# Mutating a nanobody against a TIGR01244 family phosphatase

The surface this nanobody covers lies mostly near the N terminus of its target, a TIGR01244 family phosphatase from Pseudomonadota. A strand and an alanine-rich helix form a largely nonpolar patch, bordered by loops, exposed backbone groups and charged side chains. All structures and binding effects described here come from a structure prediction model, not from experiments.

Target sequence: MKIVEVTSRVAVSEQVGLADVPAIAAAGFKVLINNRPDGEAPGQPTSAEFAAAAAENGLKYVYYPVNGMNFPGPDLPALAAAFDNAEGPVLAFCRSGTRSINLWLATRSAEDMPVALRRARSLGYDLSFIGQR

Starting nanobody, 122 residues: QVQLQESGGGLVQAGGSLRLSCAVSGSDARILAMGWYRQAPGKQREFVASIIMRGFTDYRDSVKGRFTISRDNAKNTVYLQMNSLKPEDTAVYYCNAILSLGLGRGSLQEYWGQGTQVTVSS

Predicted complex (target, then binder):
């Protein structure tokens, strides 16, 4: 599983497995954000399964599903709080990490946006989602 | 084969200092996190300190300000600088590492060292 550090407090990854949740918690992550809508692929664990696994491991779980039709989702202030007010590092995932990093960008203030964009670009992600605003 | 090798334990008087080291070998896999736990006789293993990502650190409250965790990524090594040691810090200290062993789901694996004894005399 590829995990990419975006800041000292935020990482994004490709699809997480249920078996990875204990190790994610043991690594020191405090919040797991699932940006991938249920049912996108065969064998994809459900949000309910992730919620249960996270609870068993003391990890806060946030389900914030987006695709090209509903980006940046219905409650950007709540997502910003999940990134910014966590008690420690946050891991957000989707299929490849692309939607998750675009969502993180969408939660950045206007003042921080130029630095945030440079970071996301240096990591090589497709930033089309945030650019369509 | 992944191996974690601790070093730097020993006997020290209260108020003294020790520096523990833990080196990860046997894999080119990316190390997601490293940390230290301790176990005193008759007690459960307890968290001491961890370092994740580019340097996010966390500490057990009773060691904050006295212990400092740091990481040398070039050497795949974590350090625990222990200052102002107290008799209550006496324990076997275990190194812990979380590695990403490959692509896809289920690839995160946790590893433990054999432990190193720290004894703080009054």
């Amino acid at each position: 599983m590829k995990i990419v550090e975006v800041t000292s407090r935020v990482a994004v990854s490709e699809q997480v497995g249920l078996a990875d949740v204990p190790a994610i918690a043991a690594a020191g992550f405090k919040v797991l954000i699932n940006n991938r809508p249920d049912g996108e692929a065969p064998g994809q664990p459900t949000s309910a399964e992730f919620a249960a696994a996270a609870a068993e491991n003391g990890l806060k779980y946030v389900y914030y599903p987006v695709n090209g039709m509903n980006f940046p989702g219905p409650d950007l202030p709540a997502l910003a709080a999940a990134f910014d007010n966590a008690e420690g590092p946050v891991l957000a995932f989707c299929r490849s990490g692309t939607r998750s990093i675009n969502l993180w960008l969408a939660t950045r203030s206007a003042e921080d946006m130029p630095v945030a964009l440079r970071r996301a670009r240096s990591l090589g992600y497709d930033l089309s989602f945030i650019g369509q605003r | 084969q992944v191996q974690l090798q601790e070093s730097g334990g020993g006997l020290v008087q209260a108020g003294g200092s020790l520096r523990l080291s833990c080196a990860v070998s046997g894999s080119d896999a990316r190390i997601l996190a490293m940390g230290w736990y301790r176990q005193a006789p008759g007690k459960q293993r307890e968290f001491v300190a961890s370092i994740i990502m580019r340097g996010f650190t966390d500490y057990r409250d009773s060691v904050k300000g006295r212990f400092t965790i740091s990481r040398d990524n070039a050497k795949n090594t974590v350090y625990l600088q222990m200052n102002s040691l107290k008799p209550e810090d006496t324990a076997v200290y275990y190194c812990n590492a979380i590695l990403s062993l490959g692509l896809g789901r289920g690839s995160l694996q946790e590893y433990w060292g054999q432990g190193t004894q720290v004894t703080v005399s009054s």

Numbering is sequential along each chain and follows no antibody scheme. All three binding loops reach the target. CDR1 sits by target Ile3 and Ala27, CDR2 by Glu5, Phe29 and Pro89, and CDR3 by Met1, Gly17 and the helix carrying Asp20. Each round mutates the baseline, meaning the best design so far, and is judged against it.

## Round 1: p.Ile52Leu

With p.Ile52Leu in CDR2, the modelled interface improves. Isoleucine rests against target Ala27, Gly28 and Phe29, where the helix ends. Leucine keeps Ala27 and Phe29 and trades Gly28 for Pro89. Moving the branch one carbon outward may help it bridge the helix end and the neighboring loop. Elsewhere, binder Arg105 leaves target Val16 and approaches the similarly charged Arg36. Leu52 joins the baseline.

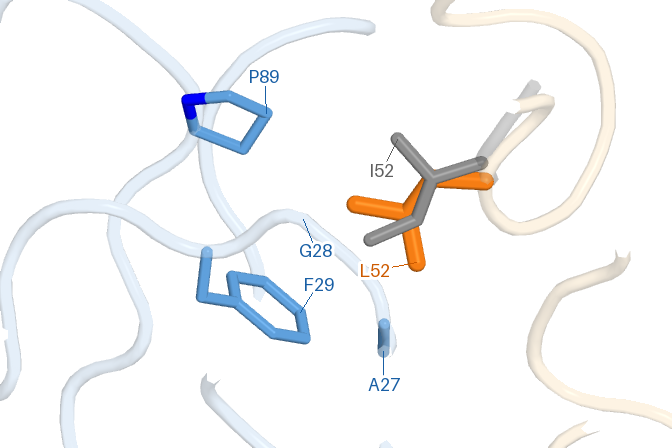
The p.Ile52Leu site, with the old side chain gray, the new one orange, and target Ala27, Gly28, Phe29 and Pro89 blue. Throughout, dashed lines are the polar contacts of just the one model drawn; the text follows the consensus of the predictions, so the two can differ.

## Round 2: p.Ser107Asn

The CDR3 mutation p.Ser107Asn makes the nanobody far less likely to bind, by the model. Serine hydrogen-bonds to the backbone of target Met1, while its own backbone bonds to Asp20. The variant cannot be placed reliably, so its contacts are unknown. Asparagine is also polar, but may be too long to preserve this arrangement. Ser107 stays.

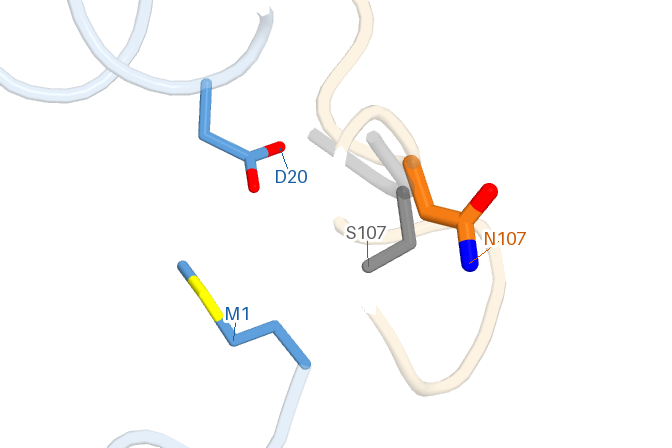
The p.Ser107Asn variant laid onto the baseline pose, beside target Met1 and Asp20.

## Round 3: p.Leu32Pro

The predicted effect of p.Leu32Pro, in CDR1, is strongly negative. Leucine lies against target Ile3, Ala27 and Phe29, spanning strand and helix. With proline, the model finds no dependable arrangement of the complex. Proline has less reach and restricts the backbone, so it could both remove nonpolar contact and distort the loop. The baseline keeps leucine.

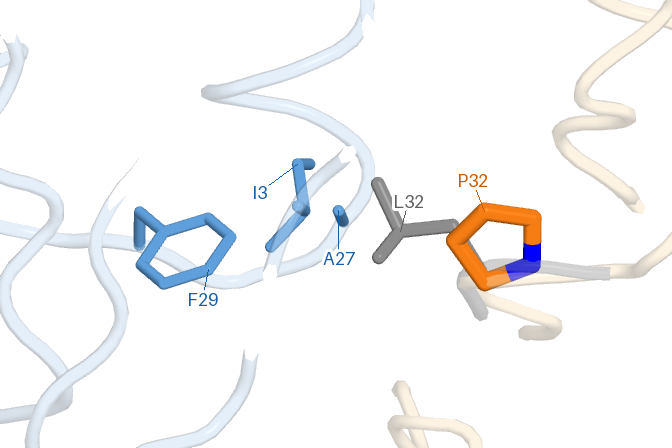
A view of p.Leu32Pro with target Ile3, Ala27 and Phe29.

## Round 4: p.Arg105Leu

A nanobody carrying p.Arg105Leu in CDR3 is predicted to bind much more weakly. Arginine lies along target Gln15 and Gly17 and hydrogen-bonds to the Gly43 backbone, though it also sits near the positive Arg36. The variant's position on the target is uncertain. Any relief from charge repulsion seems outweighed, perhaps because a purely nonpolar side chain suits these polar loops poorly. Arg105 remains.

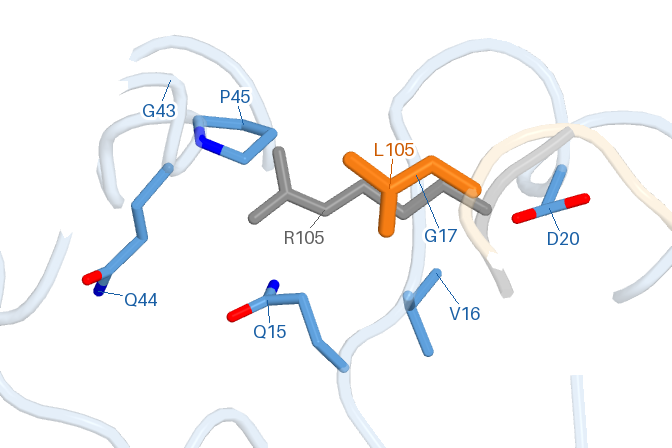
The p.Arg105Leu site among target Gln15, Val16, Gly17 and Gly43.

## Round 5: p.Arg54Ala

After p.Arg54Ala in CDR2, the modelled interface deteriorates sharply. Arginine leans on target Glu5 and forms a salt bridge with it, despite the nearby positive charge of target Arg119. The alanine variant yields no trustworthy complex. Losing both the charge pairing and the long side chain against Glu5 is a plausible cause. The mutation is dropped.

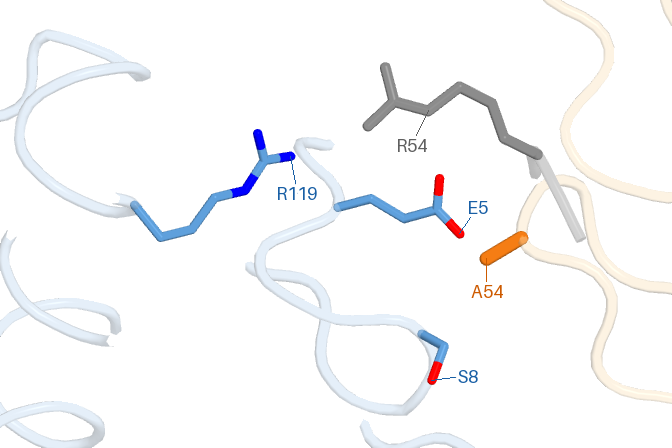
Target Glu5, Ser8 and Arg119 around p.Arg54Ala.

## Round 6: p.Phe56Tyr

The modelled interaction gets stronger with p.Phe56Tyr in CDR2. In the baseline, phenylalanine contacts target Arg9, Gly88 and Pro89, while tyrosine retains Arg9 and Pro89. No new hydrogen bond appears, so the contacts do not explain the gain. A ring with a hydroxyl may simply suit this partly polar edge. Tyr56 is carried forward.

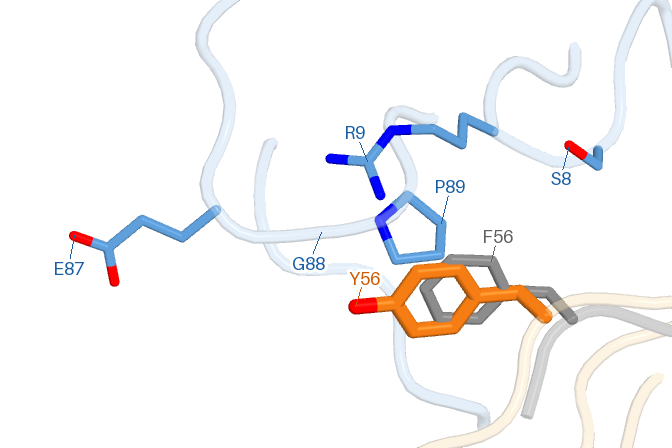
A close-up of p.Phe56Tyr near target Arg9, Gly88 and Pro89.

## Round 7: p.Gly104Ser

By the model, p.Gly104Ser in CDR3 leaves the nanobody much less likely to bind. The glycine backbone hydrogen-bonds to target Glu14, whereas serine loses that bond and only grazes Met1. Glycine can adopt backbone angles that are costly for other residues, and the loop may need that freedom to reach Glu14. Gly104 is retained.

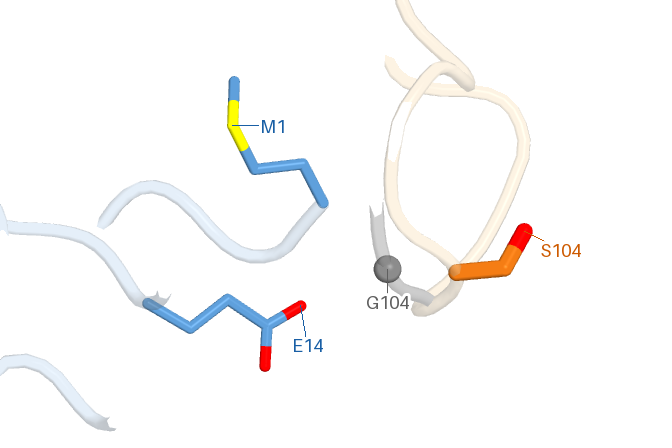
The p.Gly104Ser site with target Met1 and Glu14.

## Round 8: p.Gly55Asp

For p.Gly55Asp in CDR2, the predicted effect is positive. Glycine has no consistent contact with the target, and aspartate merely brushes Ser8. Nearby, binder Leu52 gains contact with target Gly28. So little direct contact hardly accounts for the result, which may instead reflect a favorable adjustment of the loop. Asp55 enters the baseline.

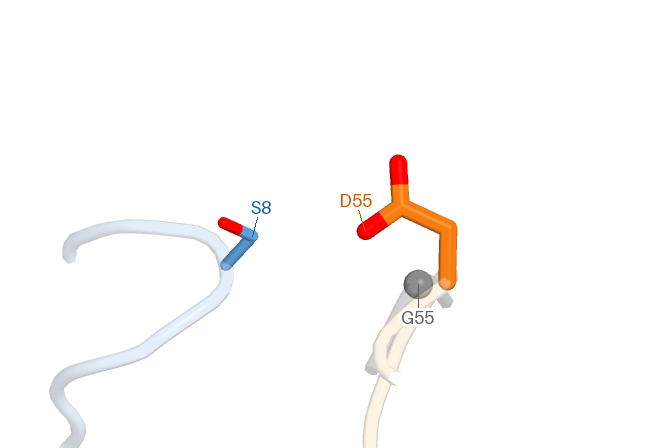
Target Ser8 beside p.Gly55Asp.

## Round 9: p.Tyr56Phe

Restoring the original CDR2 ring through p.Tyr56Phe makes the modelled interaction weaker. Tyrosine touches target Arg9 and Pro89, while phenylalanine here touches Gly88 and Pro89. This agrees with round 6 and shows that the preference for the hydroxyl persists alongside Asp55. Losing Arg9 is unlikely to be the whole reason, since phenylalanine reaches it in that earlier baseline. Tyr56 stays.

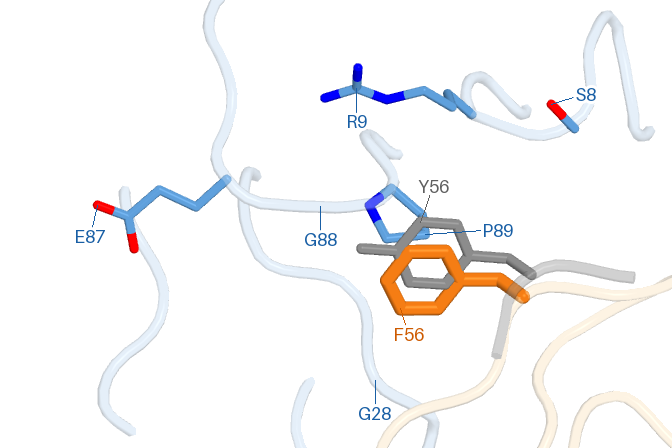
A view of p.Tyr56Phe with target Arg9, Gly88 and Pro89.

## Round 10: p.Met53Tyr

With p.Met53Tyr in CDR2, the nanobody is predicted to bind far more weakly. Methionine fits against target Glu5 and Phe29, but the model cannot settle on a placement for the tyrosine variant. A slim, flexible chain can probably follow the surface beside the strand where a broad, rigid ring cannot. Met53 is kept.

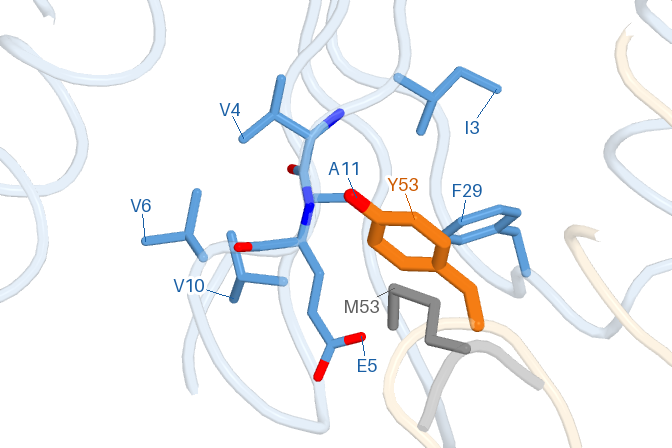
The p.Met53Tyr variant superimposed on the baseline pose, near target Ile3, Glu5, Ala11 and Phe29.

## Round 11: p.Ala33Tyr

The CDR1 mutation p.Ala33Tyr has a large negative predicted effect. Alanine meets target Ala27 on the helix, and with tyrosine no reliable binding geometry emerges. Contact between alanines implies that the chains approach closely, probably leaving too little room for a ring. The baseline is unchanged.

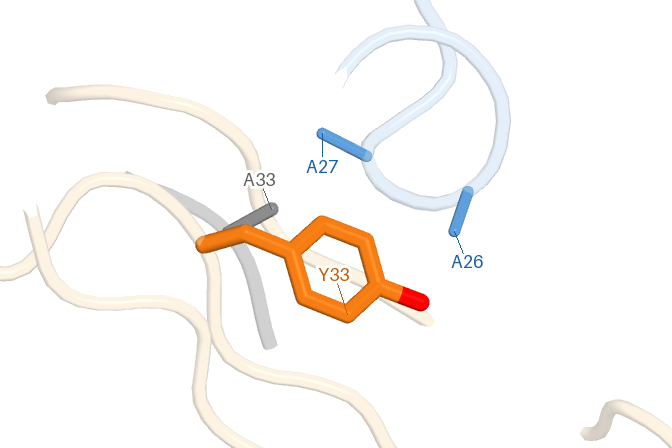
The p.Ala33Tyr site opposite target Ala26 and Ala27.

## Round 12: p.Leu108Val

The modelled interface deteriorates greatly with p.Leu108Val in CDR3. Leucine nestles among target Met1, Ile3, Asp20, Ala23 and Ile24, and its backbone hydrogen-bonds to Asp20. The shorter valine loses Ile3, Ile24 and that bond. Binder Arg105 also loses its hold on target Gly17 and Gly43, suggesting that leucine anchors the surrounding loop by reaching between strand and helix. Leu108 remains.

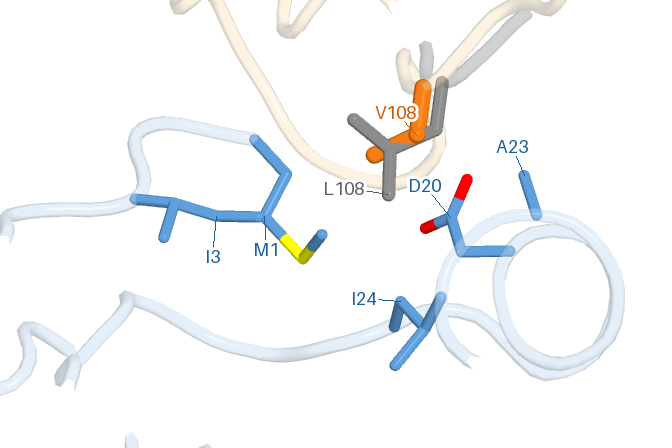
Target Met1, Ile3, Asp20, Ala23 and Ile24 around p.Leu108Val.

## Round 13: p.Ala33Ile

Introducing p.Ala33Ile in CDR1 makes binding far less likely, by the model. Alanine's contact with target Ala27 gives way to a complex too uncertain to interpret. Since an aliphatic side chain fares as badly as the aromatic one, size is the likeliest shared problem. Ala33 stays.

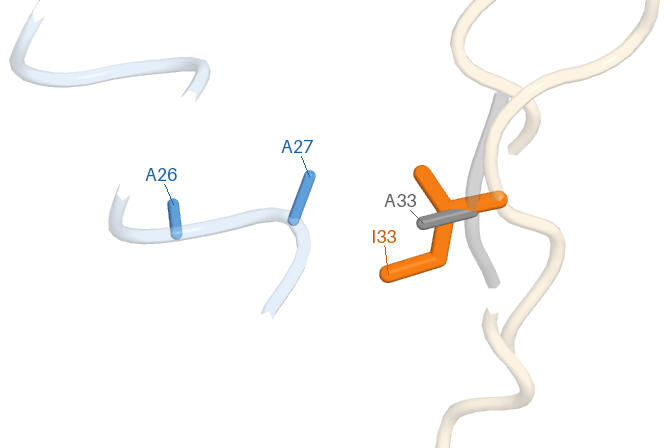
A close-up of p.Ala33Ile with target Ala26 and Ala27.

## Round 14: p.Leu52Phe

Under p.Leu52Phe in CDR2, the modelled interaction gets much weaker. Leucine now contacts target Ala27, Gly28, Phe29 and Pro89, whereas the phenylalanine variant has no well-defined position. Both side chains are hydrophobic, so the ring's bulk or flat shape probably fits this recess poorly. The mutation is set aside.

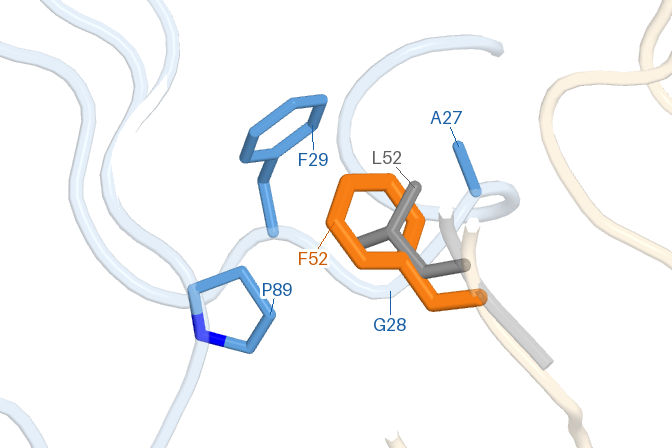
The p.Leu52Phe site among target Ala27, Gly28, Phe29 and Pro89.

## Round 15: p.Leu52Ile

The CDR2 reversion p.Leu52Ile has a negative predicted effect. Isoleucine keeps target Ala27, Gly28 and Phe29 but loses Pro89, which binder Met53 picks up. Binder Arg105 also moves near target Arg36. As in round 1, leucine reaches Pro89 and its isomer does not, pointing to branch position as the useful difference. Leu52 is retained.

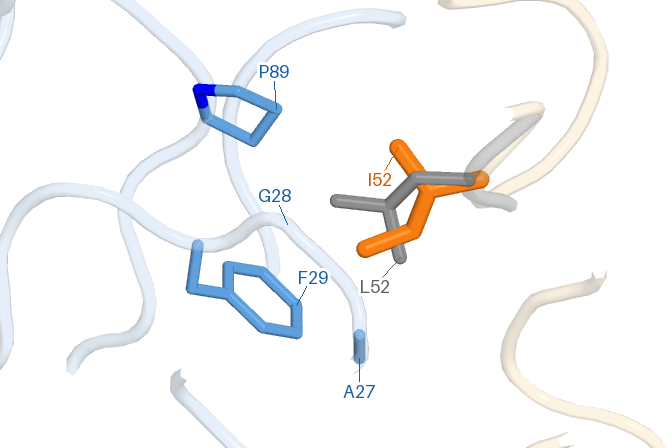
A view of p.Leu52Ile with target Ala27, Gly28, Phe29 and Pro89.

## Round 16: p.Ile98Val

The nanobody with p.Ile98Val in CDR3 is predicted to bind more tightly. Isoleucine rests on target Ala26 and Ala27, and valine keeps both while adding Ala23. A smaller side chain can touch more of a surface if it permits a closer approach, which may be what happens on this alanine-rich helix face. Val98 joins the baseline.

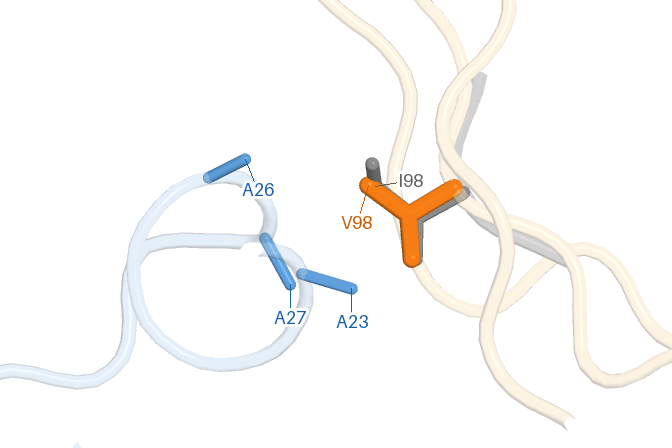
Target Ala23, Ala26 and Ala27 facing p.Ile98Val.

## Round 17: p.Arg105Glu

With p.Arg105Glu in CDR3, the modelled interaction is essentially unchanged. Arginine touches target Gly17 and hydrogen-bonds to the Gly43 backbone. Glutamate gives up that bond but lies along Gln15, Val16 and Gly17. Neither the positive charge nor the Gly43 bond therefore seems essential. Given leucine's result on an earlier baseline, the position may need a flexible chain with a polar tip. With no clear gain, Arg105 stays.

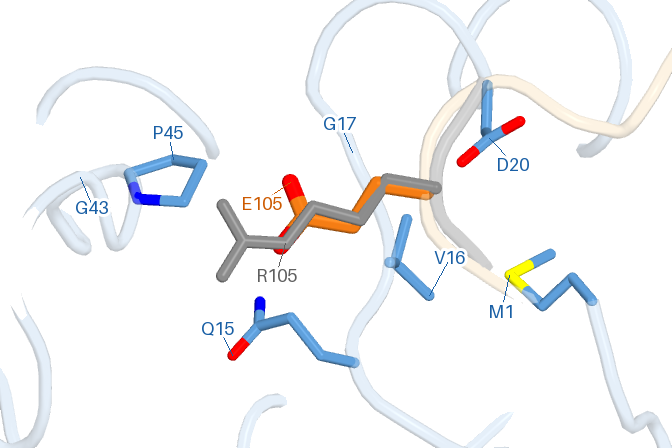
The p.Arg105Glu site near target Gln15, Val16, Gly17 and Gly43.

## The resulting design: p.Ile52Leu/p.Gly55Asp/p.Phe56Tyr/p.Ile98Val

The best design overall is the baseline reached in round 16. By the model, it is far more likely to bind than the starting nanobody, and its interface is predicted with confidence.

Final sequence: QVQLQESGGGLVQAGGSLRLSCAVSGSDARILAMGWYRQAPGKQREFVASILMRDYTDYRDSVKGRFTISRDNAKNTVYLQMNSLKPEDTAVYYCNAVLSLGLGRGSLQEYWGQGTQVTVSS

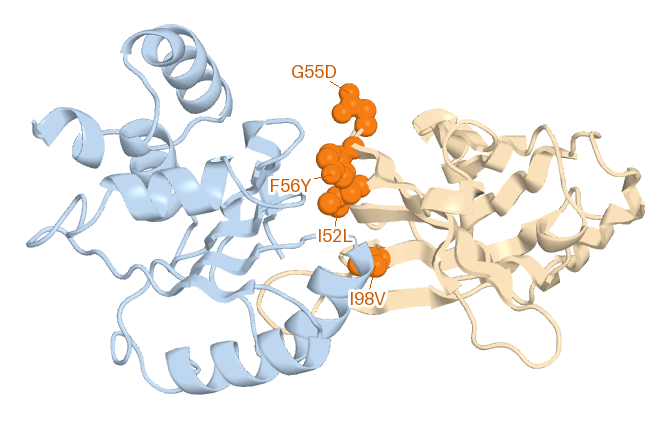
The whole final complex, with the target pale blue, the binder pale orange, and side chains that differ from the start as orange spheres.

## What this target wants from a binder

The predictions favor closely sized nonpolar side chains over the target's strand and helix. On the binder, that means leucine at 108 reaching target Ile3 and Ile24, leucine at 32 spanning Ile3 and Ala27, and leucine at 52 bridging to Pro89. Flexible Met53 suits the space by target Phe29, while compact Ala33 and Val98 suit the helix alanines.

Around this core, the model favors binder Arg54 against target Glu5, Tyr56 beside target Arg9 and Pro89, and Asp55, whose benefit may be indirect. In CDR3, it favors keeping Gly104 and Ser107, part of a hydrogen-bond network with target Met1, Glu14 and Asp20. Binder position 105 accepts either arginine or glutamate.

The changes to avoid, according to these predictions, are extra bulk at binder positions 33, 52, 53, 104 and 107, shortening at 54 or 108, proline at 32, and leucine at 105.